# Side-chain swaps in a nanobody against a bacterial UspA domain-containing protein

Target, a bacterial UspA domain-containing protein: MKILVGYDGTNAAKEALNLVKMHAKSFGATVDIVTSMEKGTENERERIEQAERGLEWAKSLFEDDNLECNTHLLIRGLAPGEDLVQFAEENQVDEIVVGVKRRSKVGKLLMGSTAQFIILQASCPVVSVK

Starting nanobody, numbered sequentially: QLQLVESGGGLVQAGGSMRLSCAASGSSSSYPAGWHRQAPGKQRELVAAIINGRTKYDDSVKGRFTISRDNTKNTVYLQMNSLKVEDTAVYYCARPDFSDPGKLYWGQGTQVTVSS

The predicted pose of the binder on its target:
């Protein structure tokens, strides 16, 4: 039983980690924390190191509860939405959690192309966190 | 606001069977659901969970208990077979609400008492 959370270091992604921690504790699931980067060129070295530190921090949130948690930095030439959906299928993920921006200036929930792709294409339940 | 109502508890002899039901009112969803239990003087523990049709059981109940869901009735079940005295506890269902998935809702609990 596995929960996947997409992590990009935003406040919405940090809220998604809190939700995932509650679900993993309450329902006995293991956690995969995934950051997707389309490219890993030489100019991306600092971004890769920052992403790795971010994933280490995110994993630390799960250590106190004896929860199995794994982190993944994916650099596979895929857009983040495609990458997360493909990872979920490859790893038999049972729930995907993603952070979304709360609102546009007109009061509508702003959903980026990554979150929209995941919701439309995933074969398992997707939970969005505002 | 999501409200959960457990039912089906009571007194049963060891070796017997019982089915618990957890009906949800308010928002309907196919989000995770689970059954927990708390025996006198013990901590509440996860007994069974269901996410996306995949199930997980505590080792002490594996092969005896079955969690299932009927989304048309917005109800989660716990079928308990081959009951033992050590299964005596208050059983609680838990699930998140779709409109506020960061909040976990608990039922009021239903007593299960297994006599020898």
């Amino acid at each position: 039983m596995k929960i996947l959370v997409g992590y990009d270091g935003t406040n919405a992604a940090k809220e998604a980690l809190n939700l995932v921690k509650m679900h993993a504790k309450s329902f006995g699931a293991t956690v995969d924390i995934v950051t997707s980067m389309e490219k890993g060129t030489e100019n991306e070295r600092e971004r890769i190191e920052q992403a790795e530190r971010g994933l280490e921090w995110a994993k630390s949130l799960f250590e106190d509860d004896n929860l199995e948690c794994n982190t993944h930095l994916l650099i596979r030439g895929l857009a983040p939405g495609e990458d997360l959906v493909q990872f979920a299928e490859e790893n038999q993920v049972d729930e995907i959690v993603v952070g979304v921006k709360r609102r546009s200036k007109v009061g509508k929930l702003l959903m980026g192309s990554t979150a929209q792709f995941i919701i439309l294409q995933a074969s398992c339940p997707v939970v969005s966190v505002k | 606001q999501l409200q959960l109502v457990e039912s089906g508890g009571g007194l049963v002899q060891a070796g017997g069977s019982m089915r618990l039901s957890c009906a949800a009112s308010g928002s309907s969803s196919s989000y995770p659901a689970g059954w927990h239990r708390q025996a006198p003087g013990k901590q509440r523990e996860l007994v069974a969970a269901i996410i996306n049709g995949r199930t997980k059981y505590d080792d002490s109940v594996k092969g005896r208990f079955t969690i299932s869901r009927d989304n048309t009735k917005n109800t989660v079940y716990l079928q308990m077979n081959s009951l033992k005295v050590e299964d005596t506890a208050v059983y609680y269902c838990a699930r998140p609400d779709f409109s506020d998935p960061g909040k976990l809702y608990w039922g009021q609990g239903t007593q299960v008492t297994v006599s020898s």

None of these binders was made or tested, so all structures and binding effects are computed predictions.

## Trial 1: Pro101Val

Pro101 in the binder's CDR3 lay against target Leu19 and Val127, and its backbone hydrogen-bonded to target His23. Swapping it for valine greatly weakened predicted binding.

The variant could not be placed reliably on the target, leaving no contacts to explain the loss. A beta-branched residue may have suited this loop's shape poorly. The starting sequence remained the working design.

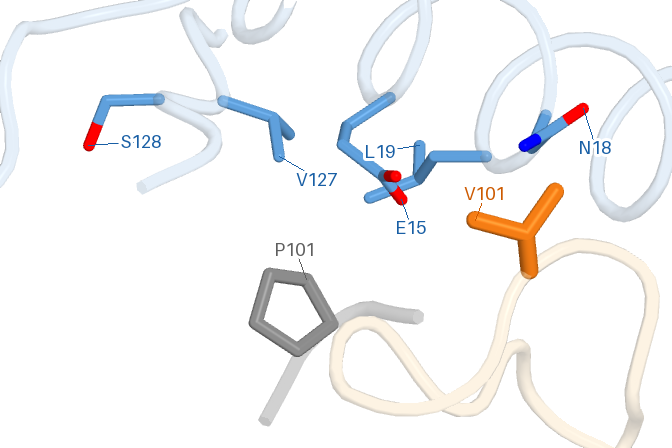
Pro101Val overlaid on the earlier pose, with the old side chain gray, the new one orange and target residues, including Leu19 and Val127, blue. In every panel, a dashed line is a polar contact in that particular model; the description keeps to bonds found in a majority of the models.

## Trial 2: Pro32Met

Pro32 in CDR1 touched target Phe27 and Glu95. Methionine here improved predicted affinity by a large margin, and the variant became the working design.

Met32 contacted His23 and Phe27 on the target helix, while binder Tyr31 gained a hydrogen bond to target Glu95 and packing against Glu95 and Pro125. The flexible, nonpolar methionine probably fitted the helix surface better, and removing proline may have let its neighbour settle.

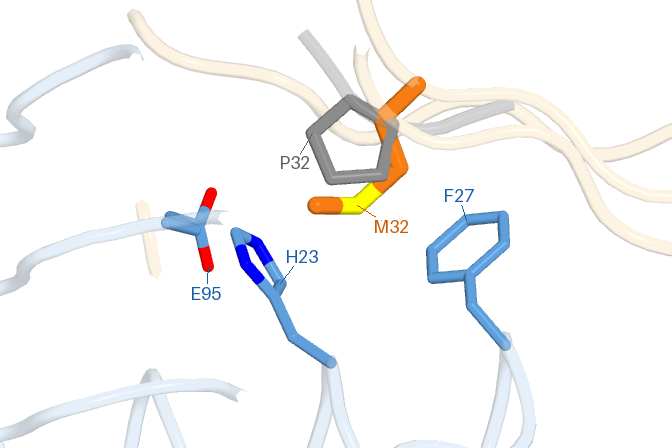
Pro32Met beside target His23, Phe27 and Glu95.

## Trial 3: Tyr31Met

Tyr31 in CDR1 now hydrogen-bonded to target Glu95 and rested against both it and Pro125. Carrying Tyr31Met, the binder was predicted to bind worse than the working design, and the swap was dropped.

Met31 kept only the Pro125 contact, although binder Leu104 picked up target Ser26. Methionine has no hydroxyl to offer a carboxylate, so losing Glu95 was the likely cost.

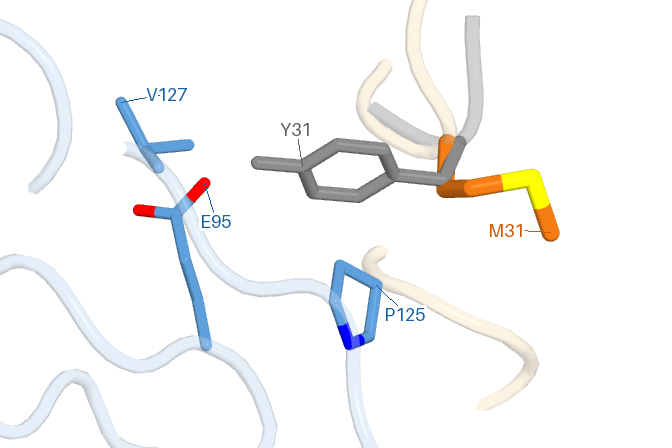
Tyr31Met near target Glu95, Pro125 and Val127.

## Trial 4: Ser28Thr, Met32Leu, Ile51Leu and Lys56Asn

In CDR1, Ser28 had no lasting contact and Met32 touched target His23 and Phe27. In CDR2, Ile51 met target Met1, Phe27 and Asp94, while Lys56 lay along target Met1 and Gly28, hydrogen-bonding to the latter's backbone. Together, the swaps seemed inconsequential for predicted binding and were not kept.

Thr28 stayed unengaged, and Leu32 retained both partners. Leu51 traded target Phe27 for Glu95, Asn56 hydrogen-bonded to the Phe27 and Gly28 backbones, and binder Ala49 lost Met1. The replacements probably did similar jobs, though opposing effects could have cancelled.

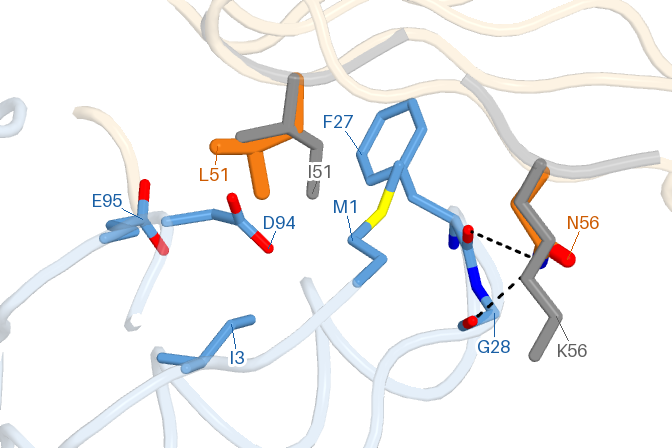
Ile51Leu and Lys56Asn with target Met1, Phe27, Gly28, Asp94 and Glu95.

## Trial 5: Tyr31Asn, Asn52Thr, Arg54Lys and Pro101Val

Tyr31 engaged target Glu95 and Pro125, and Pro101 touched target Leu19. In CDR2, Asn52 contacted target Pro125, while Arg54 lay against target Met1 and formed a salt bridge with Asp94. These swaps sharply weakened modelled binding and were discarded.

Asn31 lost Glu95, Thr52 had no stable partner and Val101 only grazed the target. Lys54 kept the salt bridge and hydrogen-bonded to the backbone of target Gln92, and CDR3 gained contacts elsewhere. Pro101Val and the loss of Tyr31 were plausible causes, since each had hurt alone.

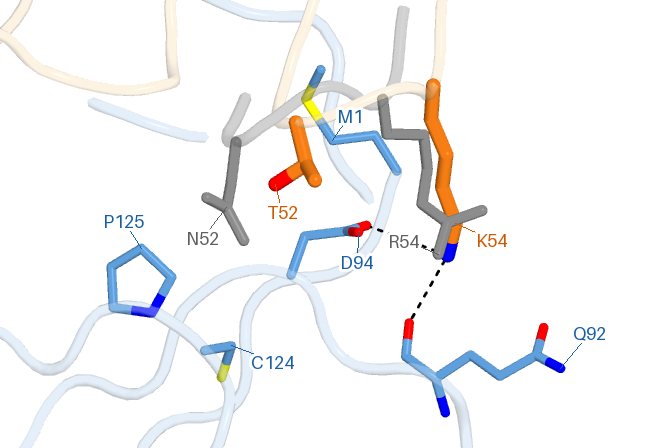
Arg54Lys and Asn52Thr near target Gln92, Asp94 and Pro125.

## Trial 6: Met32Tyr, Gly34Trp, Arg54Tyr and Thr55Phe

Met32 sat against target His23 and Phe27, and Arg54 paired with target Asp94. Gly34 in CDR1 and Thr55 in CDR2 just brushed target Phe27 and Met1, respectively. Predicted affinity fell steeply with this aromatic set, so the working design stood.

No dependable complex emerged. So much added bulk may have crowded the interface, but no single swap could be blamed.

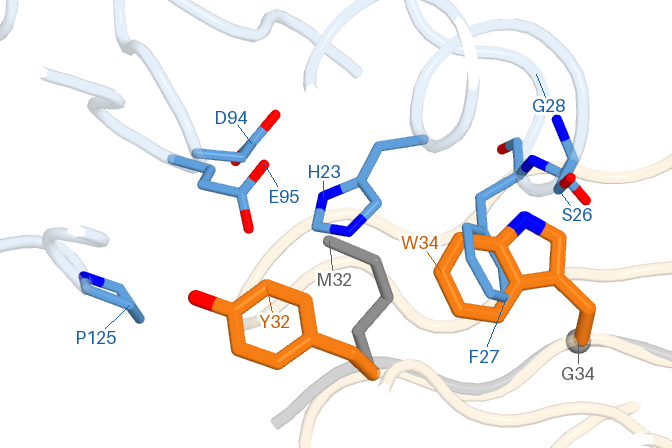
Met32Tyr and Gly34Trp overlaid on the earlier pose near target His23, Ser26 and Phe27.

## Trial 7: Tyr31Ala and Gly34Arg

Tyr31 supplied the hydrogen bond to target Glu95, and Gly34 lay at the edge of target Phe27. With both swaps, the binder was expected to bind far worse than the working design, and neither was kept.

Its position on the target was uncertain. Alanine removed the ring and hydroxyl, while arginine presumably pushed a long, charged side chain toward a nonpolar ring. Either could have hurt.

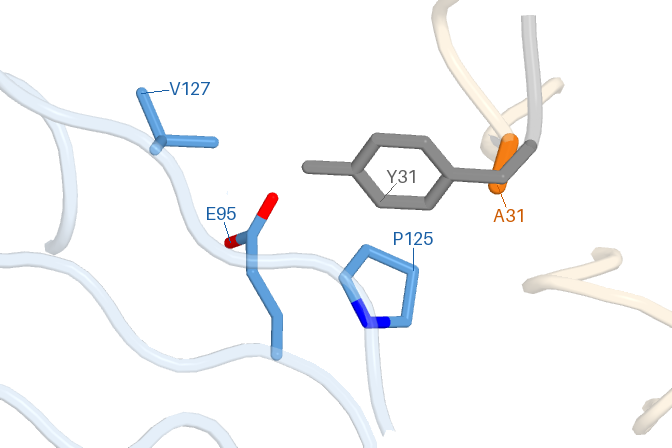
Tyr31Ala overlaid on the earlier pose beside target Glu95 and Pro125.

## Trial 8: Met32His and Ala49Ile

Met32 contacted target His23 and Phe27, and Ala49 in CDR2 touched target Met1 and Phe27. This pair appeared strongly unfavorable to computed binding and was set aside.

No convincing binding arrangement was found. Histidine is more polar and less adaptable than methionine, and isoleucine needs more room than alanine, so either might have disturbed the fit around Phe27.

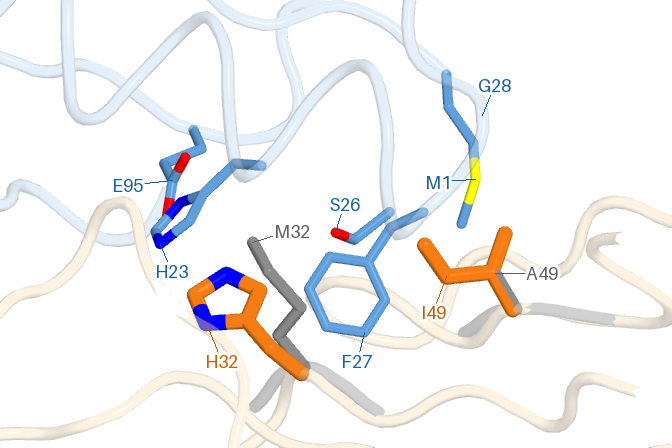
Met32His and Ala49Ile overlaid on the earlier pose with target Met1, His23 and Phe27.

## Trial 9: Tyr31Arg, Met32Gly, Ile51Glu and Lys103Gln

Tyr31 held target Glu95, Met32 met target His23 and Phe27, and Ile51 touched target Met1, Phe27 and Asp94. Lys103 in CDR3 only skimmed target Met22. The combination severely weakened predicted binding and was dropped.

Without a trustworthy complex, the reasons were conjectural. Glycine removed a side chain from the helix contact, and glutamate probably placed negative charge beside Asp94 on an otherwise nonpolar patch.

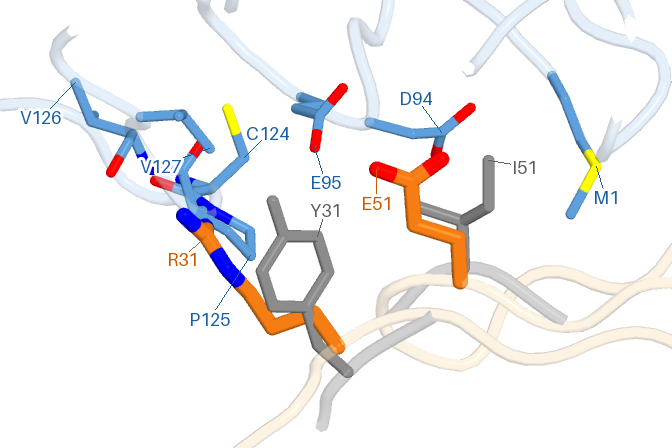
Ile51Glu and Tyr31Arg overlaid on the earlier pose near target Met1, Asp94 and Glu95.

## Trial 10: Tyr31Arg and Pro101Trp

Tyr31 contacted target Glu95 and Pro125, while Pro101 rested on target Leu19. Modelled affinity was much lower with these swaps, and the working design was unchanged.

Arg31 kept Pro125 but did not engage Glu95, despite their opposite charges. Trp101 reached target Leu109, Ser128, Val129 and Lys130, and binder Arg54 lost its packing against target Asp94. The tryptophan's new surface apparently did not compensate for what the pair disturbed.

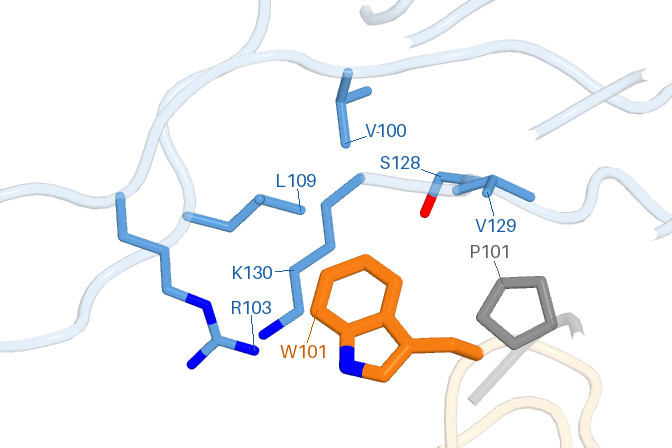
Pro101Trp, with the old binder overlaid on the new pose, near target Leu109, Val129 and Lys130.

## Trial 11: Gly34Phe

Gly34 in CDR1 made only glancing contact with target Phe27. With phenylalanine there, the binder was predicted to bind far worse than the working design, so glycine stayed.

The variant had no reliable placement. This lone swap suggested that position 34 had little room for a side chain, or needed glycine's backbone freedom, consistent with the earlier tryptophan and arginine variants.

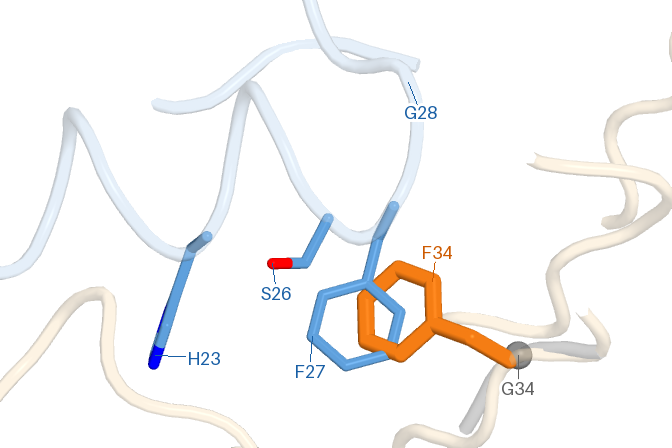
Gly34Phe overlaid on the earlier pose beside target Ser26 and Phe27.

## Trial 12: Tyr31Ser

Tyr31 lay against target Glu95 and Pro125, hydrogen-bonding to the former. Serine in its place seemed unfavorable to predicted binding and was not adopted.

Ser31 touched only Pro125. It retained a hydroxyl, but on a side chain probably too short to reach Glu95. Taken with Tyr31Met, this suggested that both reach and hydrogen bonding mattered.

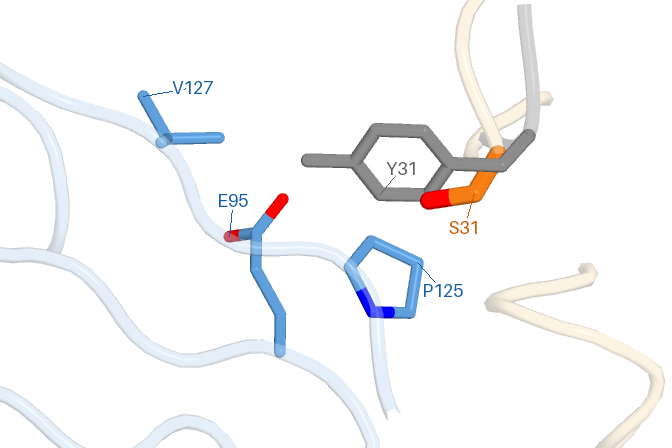
Tyr31Ser with target Glu95, Pro125 and Val127.

## Trial 13: Arg54Asn

Arg54 in CDR2 touched target Met1 and formed the salt bridge with target Asp94. Asparagine left computed binding about as it was, and the working design kept arginine.

Asn54 contacted Asp94 and hydrogen-bonded to it, while positions 54 and 49 of the binder lost Met1. A neutral hydrogen bond apparently sufficed, perhaps because salt bridges exposed to water often contribute little.

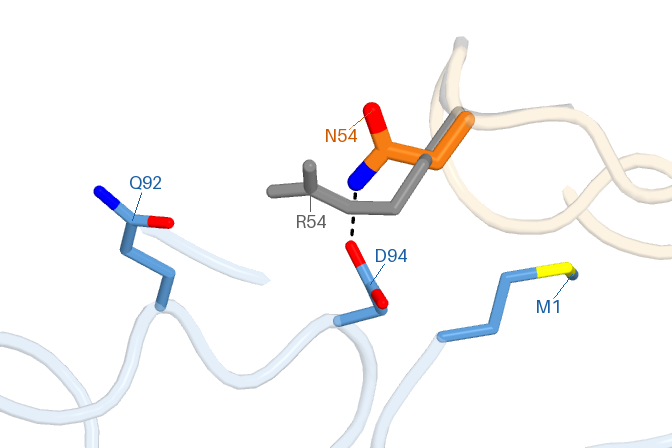
Arg54Asn near target Met1, Gln92 and Asp94.

## Trial 14: Pro96Thr and Pro101Tyr

In CDR3, Pro96 touched target Phe27 and Pro101 touched target Leu19. Predicted affinity was essentially unchanged by the pair, which was not carried forward.

Thr96 met target His23 and Phe27, and Tyr101 contacted target Lys130. Binder Tyr31, Met32 and Ala94 gained target Val127, Glu95 and Phe27, respectively. Neither proline appeared indispensable, and the contacts did not explain why the extra packing brought no benefit.

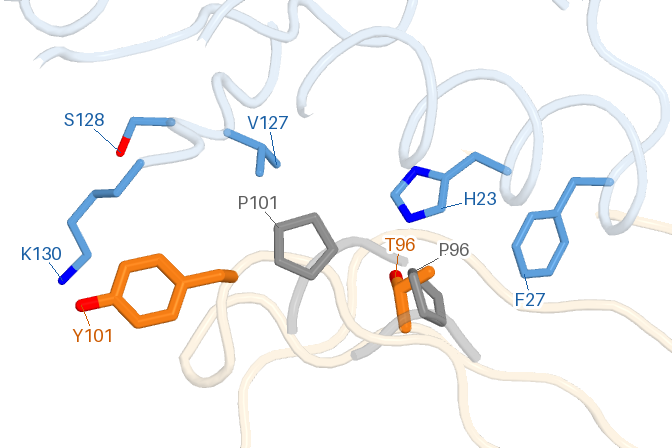
Pro101Tyr and Pro96Thr, with the old binder overlaid on the new pose, near target His23, Phe27 and Lys130.

## Trial 15: Arg54Ser and Gly102His

Arg54 engaged target Met1 and Asp94, while Gly102 in CDR3 scarcely reached target Met22. Carrying both swaps, the binder was predicted to bind better than the working design, and it took over that role.

Ser54 kept Met1 and hydrogen-bonded to Asp94, and His102 reached target Asn18. Binder Ile51 gained target Ile3, although Ala49 lost Met1. A shorter residue at 54 may have let CDR2 settle closer, but the two swaps' contributions could not be separated.

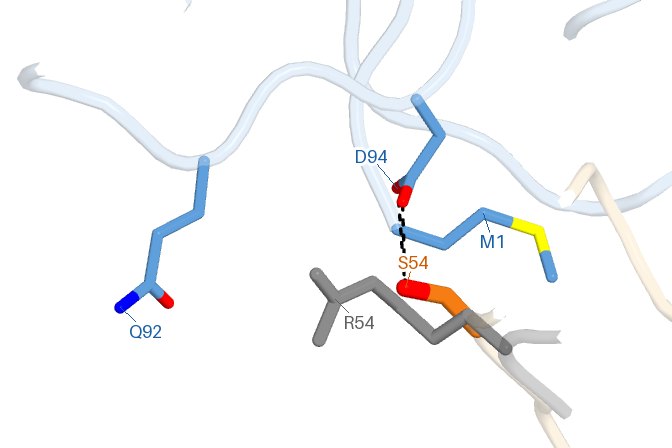
Arg54Ser beside target Met1, Gln92 and Asp94.

## Trial 16: Asn52Asp and Ser54Lys

In CDR2, Asn52 touched target Asp94 and Pro125, while Ser54 met target Met1 and hydrogen-bonded to Asp94. These swaps looked highly unfavorable to modelled binding and were discarded.

Lys54 formed a salt bridge with Asp94, but Asp52 retained only Pro125. Binder Ile51 lost target Ile3 and Phe27, and binder Phe98 lost target Val127, despite gains elsewhere. Repulsion between Asp52 and Asp94 may have shifted the loop, although lysine could also have contributed.

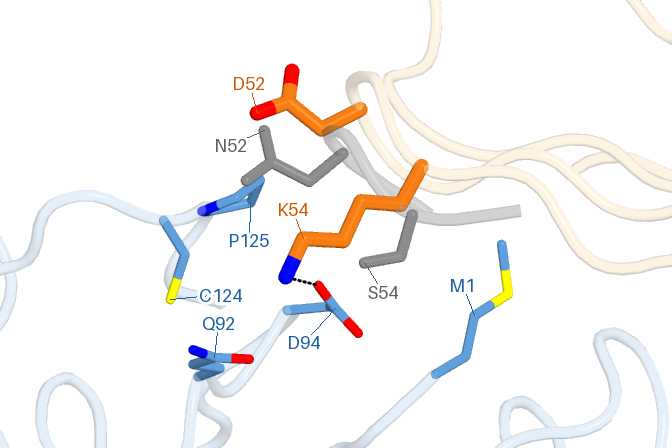
Ser54Lys and Asn52Asp with target Met1, Asp94 and Pro125.

## Trial 17: Ala33Gly, Pro101Gly, His102Gly and Leu104Ile

Ala33 in CDR1 lightly brushed target Phe27. In CDR3, Pro101 touched target Leu19, His102 touched target Asn18, and Leu104 lay against target Met22 and Phe27. Together, the swaps strengthened predicted binding and entered the working design.

Ile104 spread across target Met22, His23, Ser26 and Phe27, and the restored Gly102 made a backbone hydrogen bond to His23. Gly33 and Gly101 made only faint contact. Binder Lys103 gained Met22 and Ala49 regained target Met1, while binder Pro96 lost Phe27. A more flexible CDR3 may have fitted the helix better, but no swap was isolated.

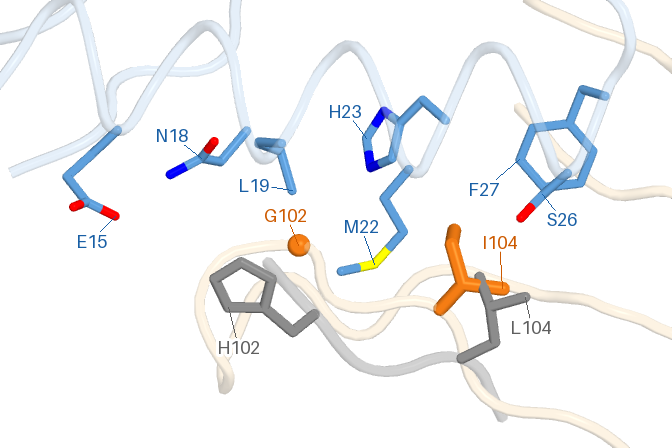
Leu104Ile and His102Gly near target Asn18, Met22, His23, Ser26 and Phe27.

## The final design and what the predictions favor

The best design came from trial 17 and was predicted to bind far better than the start. It carried Pro32Met, Ala33Gly, Arg54Ser, Pro101Gly and Leu104Ile.

Final sequence: QLQLVESGGGLVQAGGSMRLSCAASGSSSSYMGGWHRQAPGKQRELVAAIINGSTKYDDSVKGRFTISRDNTKNTVYLQMNSLKVEDTAVYYCARPDFSDGGKIYWGQGTQVTVSS

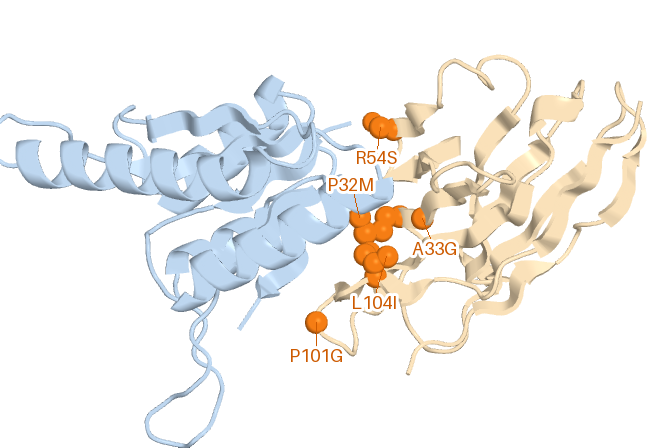
The final complex, with the target pale blue, the binder pale orange and side chains that differ from the start as orange spheres.

The predictions favor a nonpolar surround for target Phe27 and its helix, supplied here by binder Met32, Leu46, Ala49, Ile51, Ala94 and Ile104. Methionine at 32 was the only improvement traced to a single swap. Leucine was tolerated at 32 and 51 within a combination. Hydrogen bonds from binder His36 and Lys56 to the target backbone, and from the Gly102 backbone to target His23, bordered this patch.

Beside it, they favor tyrosine at binder position 31 to reach target Glu95 and Pro125, and neutral polar residues at 52 and 54 near target Asp94, where a salt bridge was unnecessary. Binder position 101 accepted glycine or tyrosine in combinations, whereas valine alone was costly.

They disfavor replacing Tyr31 or putting bulk at Gly34. Less certainly, because these swaps came only in groups, they argue against aromatic residues or glycine at binder position 32, a larger residue at 49, and acidic residues at 51 or 52 next to target Asp94.